Nanobody design against an SMI1/KNR4 family protein

The target is a bacterial protein of the SMI1/KNR4 family, or possibly one domain of it.

Target sequence: MAPNDIATIESALGFFLPKSYVDVVTNYPAELANTEAPDFGLFDDPTLIIDANRTVRTDGYCGEPWPDQYVIIGENGCGDYYVVTKNATQFSVGFADHEAMECNPFASNLDEFVAKLIVEQNGG

The binder is a 124-residue nanobody, numbered sequentially along its chain.

Starting sequence: QVQLVESGGGLVQPGGSLRLSCAASGFTGILDRVAWFRQAPGKEREGVSWLYDDEGELTYVDSVKDRFTISRHNANNTVYLQMNMLKPEDTAIYYCAANWVTDDDEDDIDVGYWGQGTQVTVSS

This is the structural model for those sequences.
């Protein structure tokens, strides 16, 4: 994703995105680029990011209002989302289960998140 | 402690110009991304203009394109927003936000720092 794509997201959503996230997606991992991960893992398309975040904020998620602090950065293809927290001093990756609204821990940081996705793309 | 301080706001007639400044202090690292956001009365905050690192990439939302110019003065870690052909709809509190790279590139830097804002009022 290019720097201008980050501005498109921030303009549309009014967020100033975390540096660690911006660094990862503007240097999108080569190990993920030729896999399903851009669509079912870590989004690499500003339209997917904007649409997902707007949909949950407008329609709610699983019958509940979407918590304002969570920013969707990807999905698993089953209706669950990977999220970061927009005002946190440390950015871990959470997992919003389509049956629960709580952020469940998924990865301690973006590097661990990417490593987990690479393992999943390779079958485990 | 890092602080961002906006200045240069004020009252101006339609068609007029203002130059906003965003000065960083308490800073020992490198500015990575700097953005200007604005919040008009009764509206959500929106991103307006972006400047990346020393690569010089500049981005603007369409509503201000060709009227606003973001620039950087590296010697002082100061970013400027030159606003020309101001319209009443540009009336807002303008905030700068920045990410930075510190001499410790790990863990406490993902949250953007925000200034307190400077008021711009465009009124006859």
């Amino acid at each position: 994703m290019a720097p201008n794509d980050i501005a498109t997201i921030e303009s549309a959503l009014g967020f100033f995105l975390p540096k660690s996230y911006v660094d990862v997606v503007t240097n999108y991992p080569a190990e993920l680029a030729n896999t399903e991960a851009p669509d079912f893992g870590l989004f690499d398309d500003p339209t997917l990011i904007i649409d997902a975040n707007r949909t949950v904020r407008t329609d709610g998620y699983c019958g509940e209002p979407w918590p304002d602090q969570y920013v969707i950065i990807g999905e698993n293809g089953c209706g669950d989302y990977y999220v970061v927290t927009k005002n946190a001093t440390q950015f871990s990756v959470g997992f919003a289960d389509h049956e629960a609204m709580e952020c469940n821990p998924f990865a301690s940081n973006l590097d661990e998140f990417v490593a987990k996705l690479i393992v999943e793309q390779n079958g485990g | 402690q890092v602080q961002l301080v906006e200045s240069g706001g004020g009252l101006v007639q339609p068609g007029g110009s203002l130059r906003l400044s965003c000065a960083a202090s308490g800073f020992t690292g490198i500015l990575d991304r700097v953005a200007w956001f604005r919040q008009a009365p009764g509206k959500e905050r929106e991103g307006v203009s972006w400047l990346y690192d020393d690569e010089g990439e500049l981005t603007y939302v369409d509503s201000v394109k060709d009227r606003f110019t973001i620039s950087r003065h590296n010697a002082n870690n100061t970013v400027y927003l030159q606003m020309n052909m101001l319209k009443p709809e540009d009336t807002a509190i303008y905030y700068c936000a920045a990410n930075w790279v510190t001499d410790d590139d790990e863990d406490d830097i993902d949250v953007g720092y925000w200034g307190q804002g400077t008021q711009v009022t465009v009124s006859s």

The target's site includes helical residues A7, E10, S11, K19 and S20, the loop from G14 to P18, and a second loop from K86 to F91. All structures and outcomes here come from prediction, and real binding may differ. Every mutation is in the binder, and each design is compared with the parent sequence, the best one so far.

Design 1. Problem: What follows from R to G at position 33, in CDR1? Solution: The mutation is computed to be strongly unfavorable. In the parent, R33 forms a salt bridge with target E10, hydrogen-bonds to the L17 backbone and lies against F16 and V22. Glycine has no side chain to do any of this, which probably explains why the complex cannot be reliably modelled.

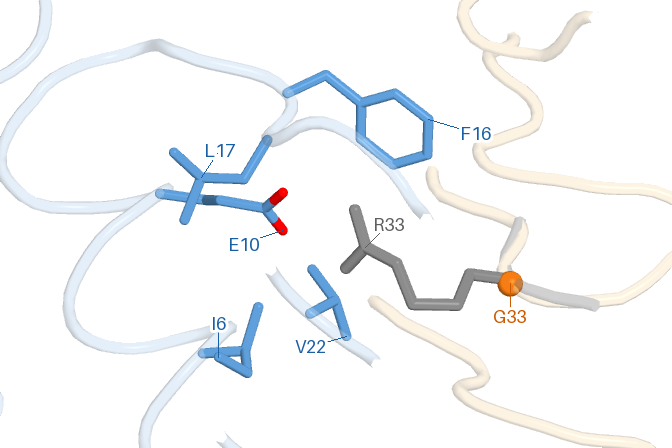
R to G at position 33, overlaid on the parent's pose near target E10, F16 and L17, with the old side chain gray, the new residue orange and target residues blue. Dashes in these pictures mark polar contacts in a single prediction; some don't hold up in repeat predictions, and the text doesn't count them.

Design 2. Problem: How does R to Y at position 33 fare? Solution: It plainly underperforms in silico, and its placement on the target is uncertain. Tyrosine offers bulk and a hydroxyl but no positive charge for target E10, so size alone seems insufficient here.

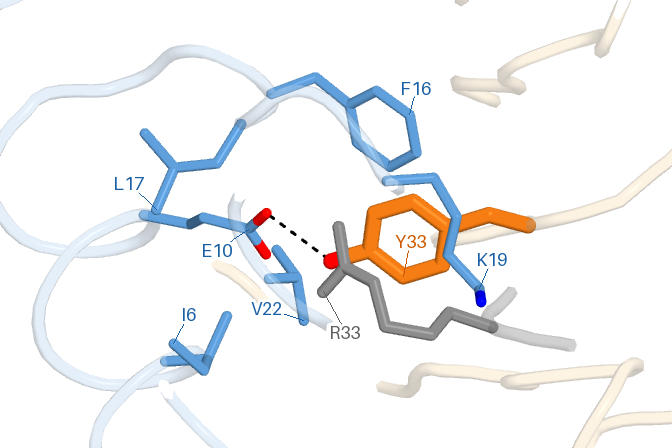
R to Y at position 33, with target E10, F16, L17 and K19.

Design 3. Problem: What about A to I at position 98 with V to T at position 111, both in CDR3? Solution: The calculation finds little difference, so the parent stays. Residue 98 only grazes target F16 in either form. V111 rests against A88 and T89, whereas the more polar T111 merely brushes F16, P18 and K19. Some packing by binder Y52, V101 and D110 also disappears, at no evident net cost.

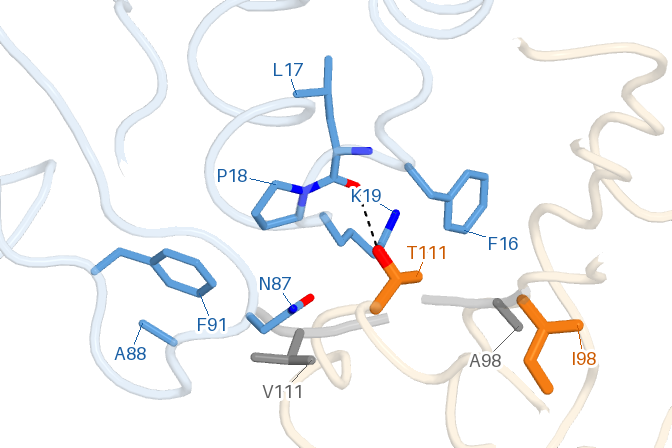
A to I at position 98 and V to T at position 111, with target F16, P18, K19 and A88.

Design 4. Problem: What is the effect of N to D at position 99, in CDR3? Solution: Predicted binding is essentially unchanged, and the mutation is not kept. N99 lies against target F16 and K19, while the charged D99 makes no lasting contact. Elsewhere, binder G47 gains backbone hydrogen bonds to target S11 and binder F37 loses its packing against F16, among other shifts that may cancel out.

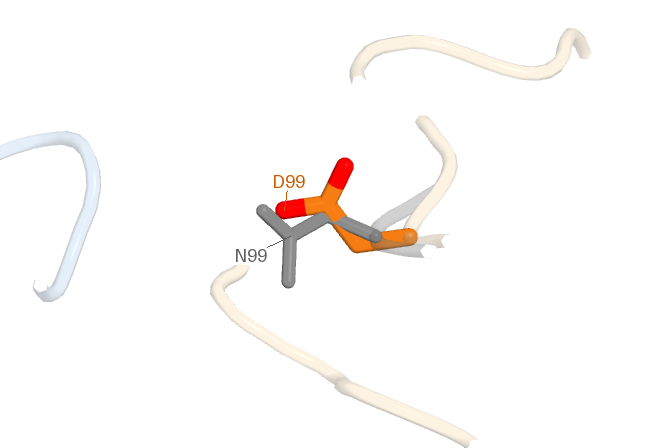
N to D at position 99, with the parent overlaid on the new pose and no target residue near enough to draw.

Design 5. Problem: How does D to F at position 108, in CDR3, compare? Solution: It is computed to be about neutral, leaving the parent in place. D108 hardly reaches target T89, and F108 finds no stable partner. An aromatic ring presumably adds little without a surface to cover.

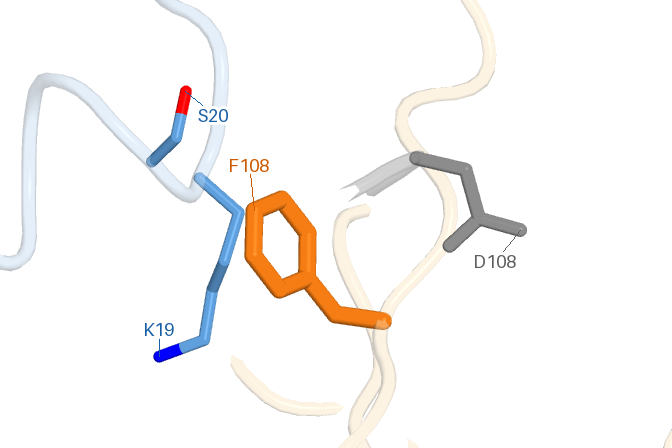
D to F at position 108, with the parent overlaid on the new pose, near target K19 and S20.

Design 6. Problem: What comes of D to L at position 107 with G to E at position 112, both in CDR3? Solution: The pair is predicted to boost binding and is carried forward. Residue 107 has no persistent target contact before or after. G112 only skims target F16, but E112 packs against it and hydrogen-bonds to its backbone, while its own backbone bonds to N87. Binder G47 also gains hydrogen bonds to target S11, and binder Y52 leaves P3. Glutamate's reach is a plausible cause, though neither mutation is tested alone.

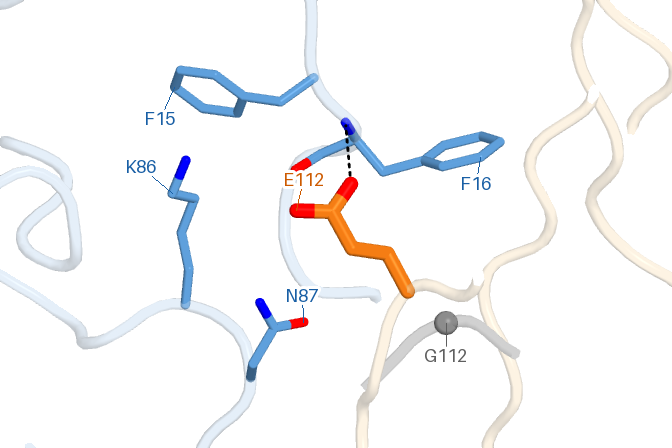
G to E at position 112, with target F15, F16, K86 and N87.

Design 7. Problem: What happens with R to L at position 33 and A to R at position 98? Solution: The calculation strongly disfavors the pair and yields no dependable complex. Leucine cannot reproduce R33's bonds to target E10 and L17, and a long, charged residue replaces an alanine at the fringe of F16. Either change could be responsible.

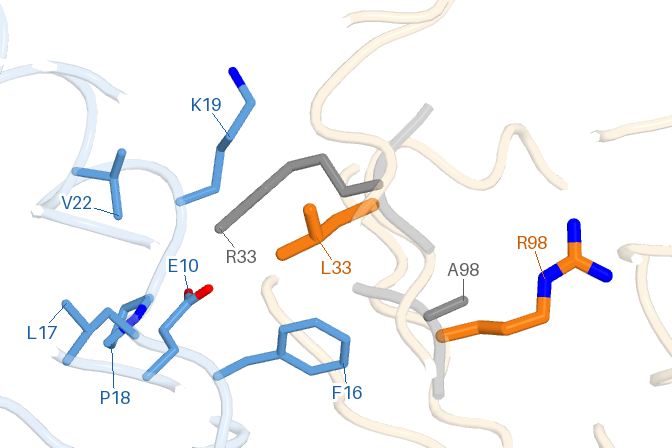
R to L at position 33 and A to R at position 98, with target E10, F16, L17 and K19.

Design 8. Problem: And R to E at position 33 with A to W at position 97, in CDR3? Solution: Predicted binding is greatly diminished, with no trustworthy pose. Glutamate would face target E10 with a like charge, and tryptophan may crowd F16 where A97 fits against it. The two effects cannot be separated.

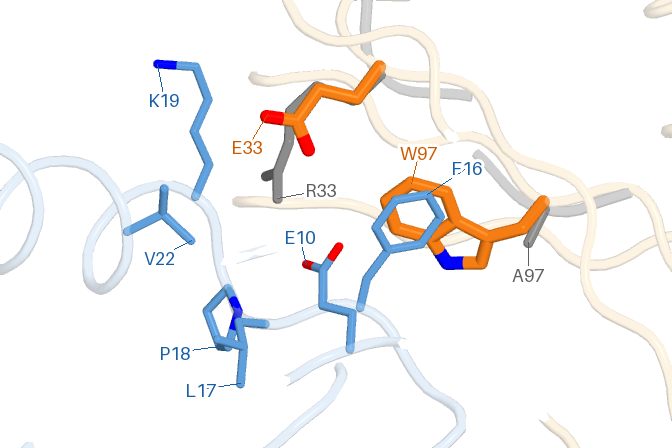
R to E at position 33 and A to W at position 97, overlaid on the parent's pose near target E10 and F16.

Design 9. Problem: What does D to L at position 110, in CDR3, do? Solution: This design underperforms by a wide margin in silico. D110 touches target P18 and F91 and hydrogen-bonds to the backbone of K19 and S20. Leucine packs against P18, K19 and F91 but forms neither bond. Covering backbone polar groups without satisfying them is a likely penalty.

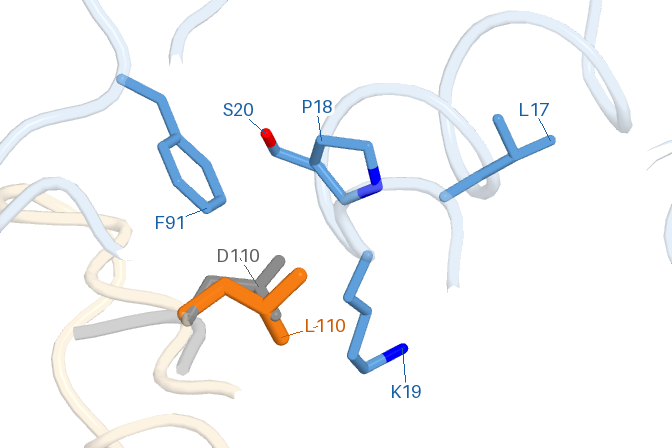
D to L at position 110, with target P18, K19, S20 and F91.

Design 10. Problem: How does N to I at position 99 turn out? Solution: The calculation favors it, and it joins the parent sequence. Both residues sit against target F16, but a hydrocarbon side chain probably suits that ring better than an amide. Binder I109 also gains contact with target T89, while binder R33 loses touch with K19 and binder Y52 loses a hydrogen bond to E10.

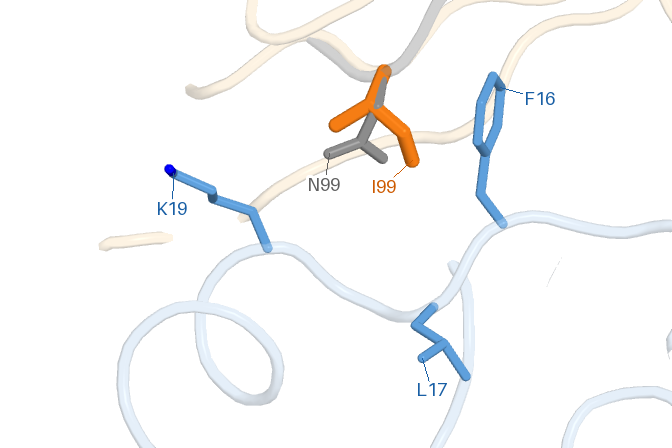
N to I at position 99, with target F16, L17 and K19.

Design 11. Problem: What results from D to S at position 110? Solution: Serine outperforms aspartate in silico and is retained. It keeps the hydrogen bond to the target's K19 backbone while giving up packing against P18 and K19. The contacts alone do not explain the gain, but a small neutral group may make this bond at a lower cost in shed water.

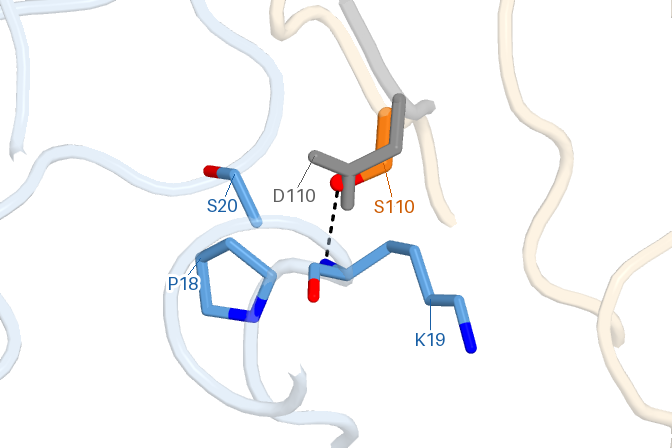
D to S at position 110, with target P18, K19 and S20.

Design 12. Problem: What about R to N at position 33 with S to P at position 110? Solution: Together they are computed to be highly unfavorable, and the binder's position becomes uncertain. Asparagine lacks the charge to pair with target E10, while proline lacks the hydroxyl for bonding to K19 and constrains the loop. Both may contribute.

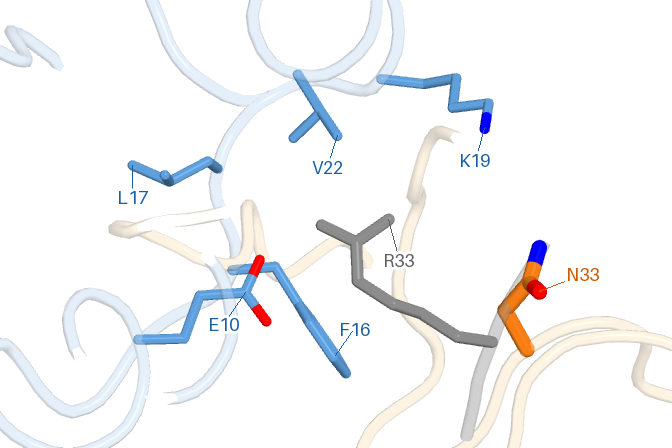
R to N at position 33, overlaid on the parent's pose near target E10, F16 and L17.

Design 13. Problem: How does S to T at position 110 compare? Solution: It is predicted to diminish binding. The bond to the target's K19 backbone survives, but binder E112 loses its bond to the F16 backbone, and binder D108 comes near the like charge of target D23. The extra methyl group may nudge CDR3 out of position.

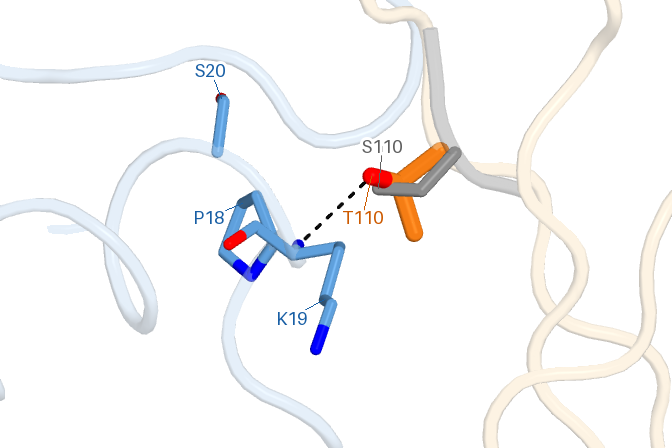
S to T at position 110, with target P18, K19 and S20.

Design 14. Problem: What is the effect of A to Y at position 35, in CDR1? Solution: The mutation is heavily disfavored by the calculation, which cannot settle on a reliable pose. A35 lies directly against target F16, where there is probably no room for a second ring.

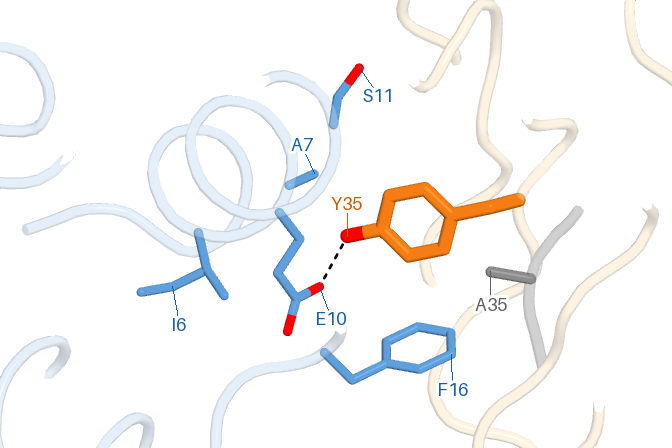
A to Y at position 35, with target A7, E10, S11 and F16.

Design 15. Problem: What follows from I to D at position 109, in CDR3? Solution: The design is level with its parent in silico and is not adopted. I109 leans on target T89, whereas aspartate only brushes A88 and T89, suggesting that this contact matters little.

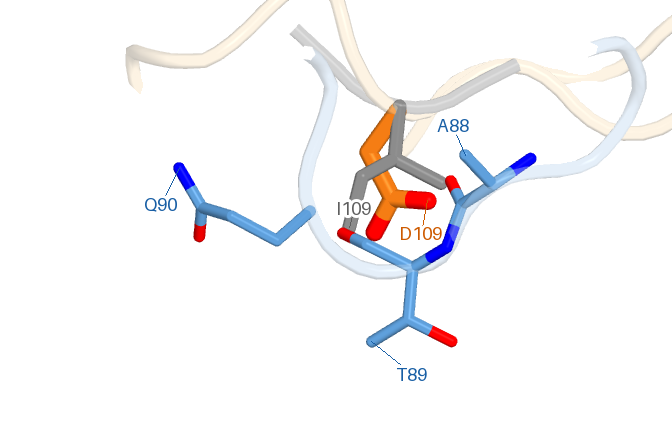
I to D at position 109, with target A88, T89 and Q90.

The best overall is design 11, which far outperforms the starting sequence in silico and has a confidently predicted interface. It carries N to I at position 99, D to L at position 107, D to S at position 110 and G to E at position 112.

Final sequence: QVQLVESGGGLVQPGGSLRLSCAASGFTGILDRVAWFRQAPGKEREGVSWLYDDEGELTYVDSVKDRFTISRHNANNTVYLQMNMLKPEDTAIYYCAAIWVTDDDELDISVEYWGQGTQVTVSS

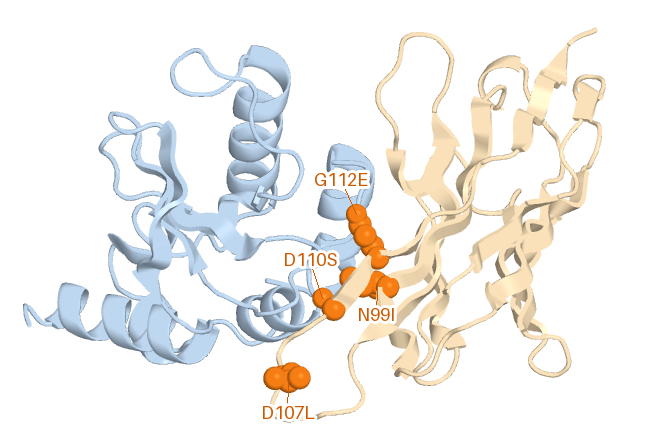
The final complex, with the target pale blue, the binder pale orange and side chains that differ from the start as orange spheres.

The predictions favor a binder that surrounds target F16 with nonpolar side chains: small alanines at 35 and 97, F37, and isoleucine at 99. They favor arginine at 33, bridging to target E10 and bonding to the L17 backbone, since every design replacing it does worse. Position 110 does best with a small, polar serine for the K19 backbone. Glutamate at 112, favored alongside L107, reaches the F16 backbone and forms a salt bridge with target K86 in the final model. Binder W50 against the helix bearing E10, and binder D32 paired with target K19, persist from the start but are untested.

The calculations argue against losing R33, placing a large ring at 35 (and possibly 97), or using leucine or even threonine at 110. The mutations tried at the peripheral positions 108 and 109 make little predicted difference.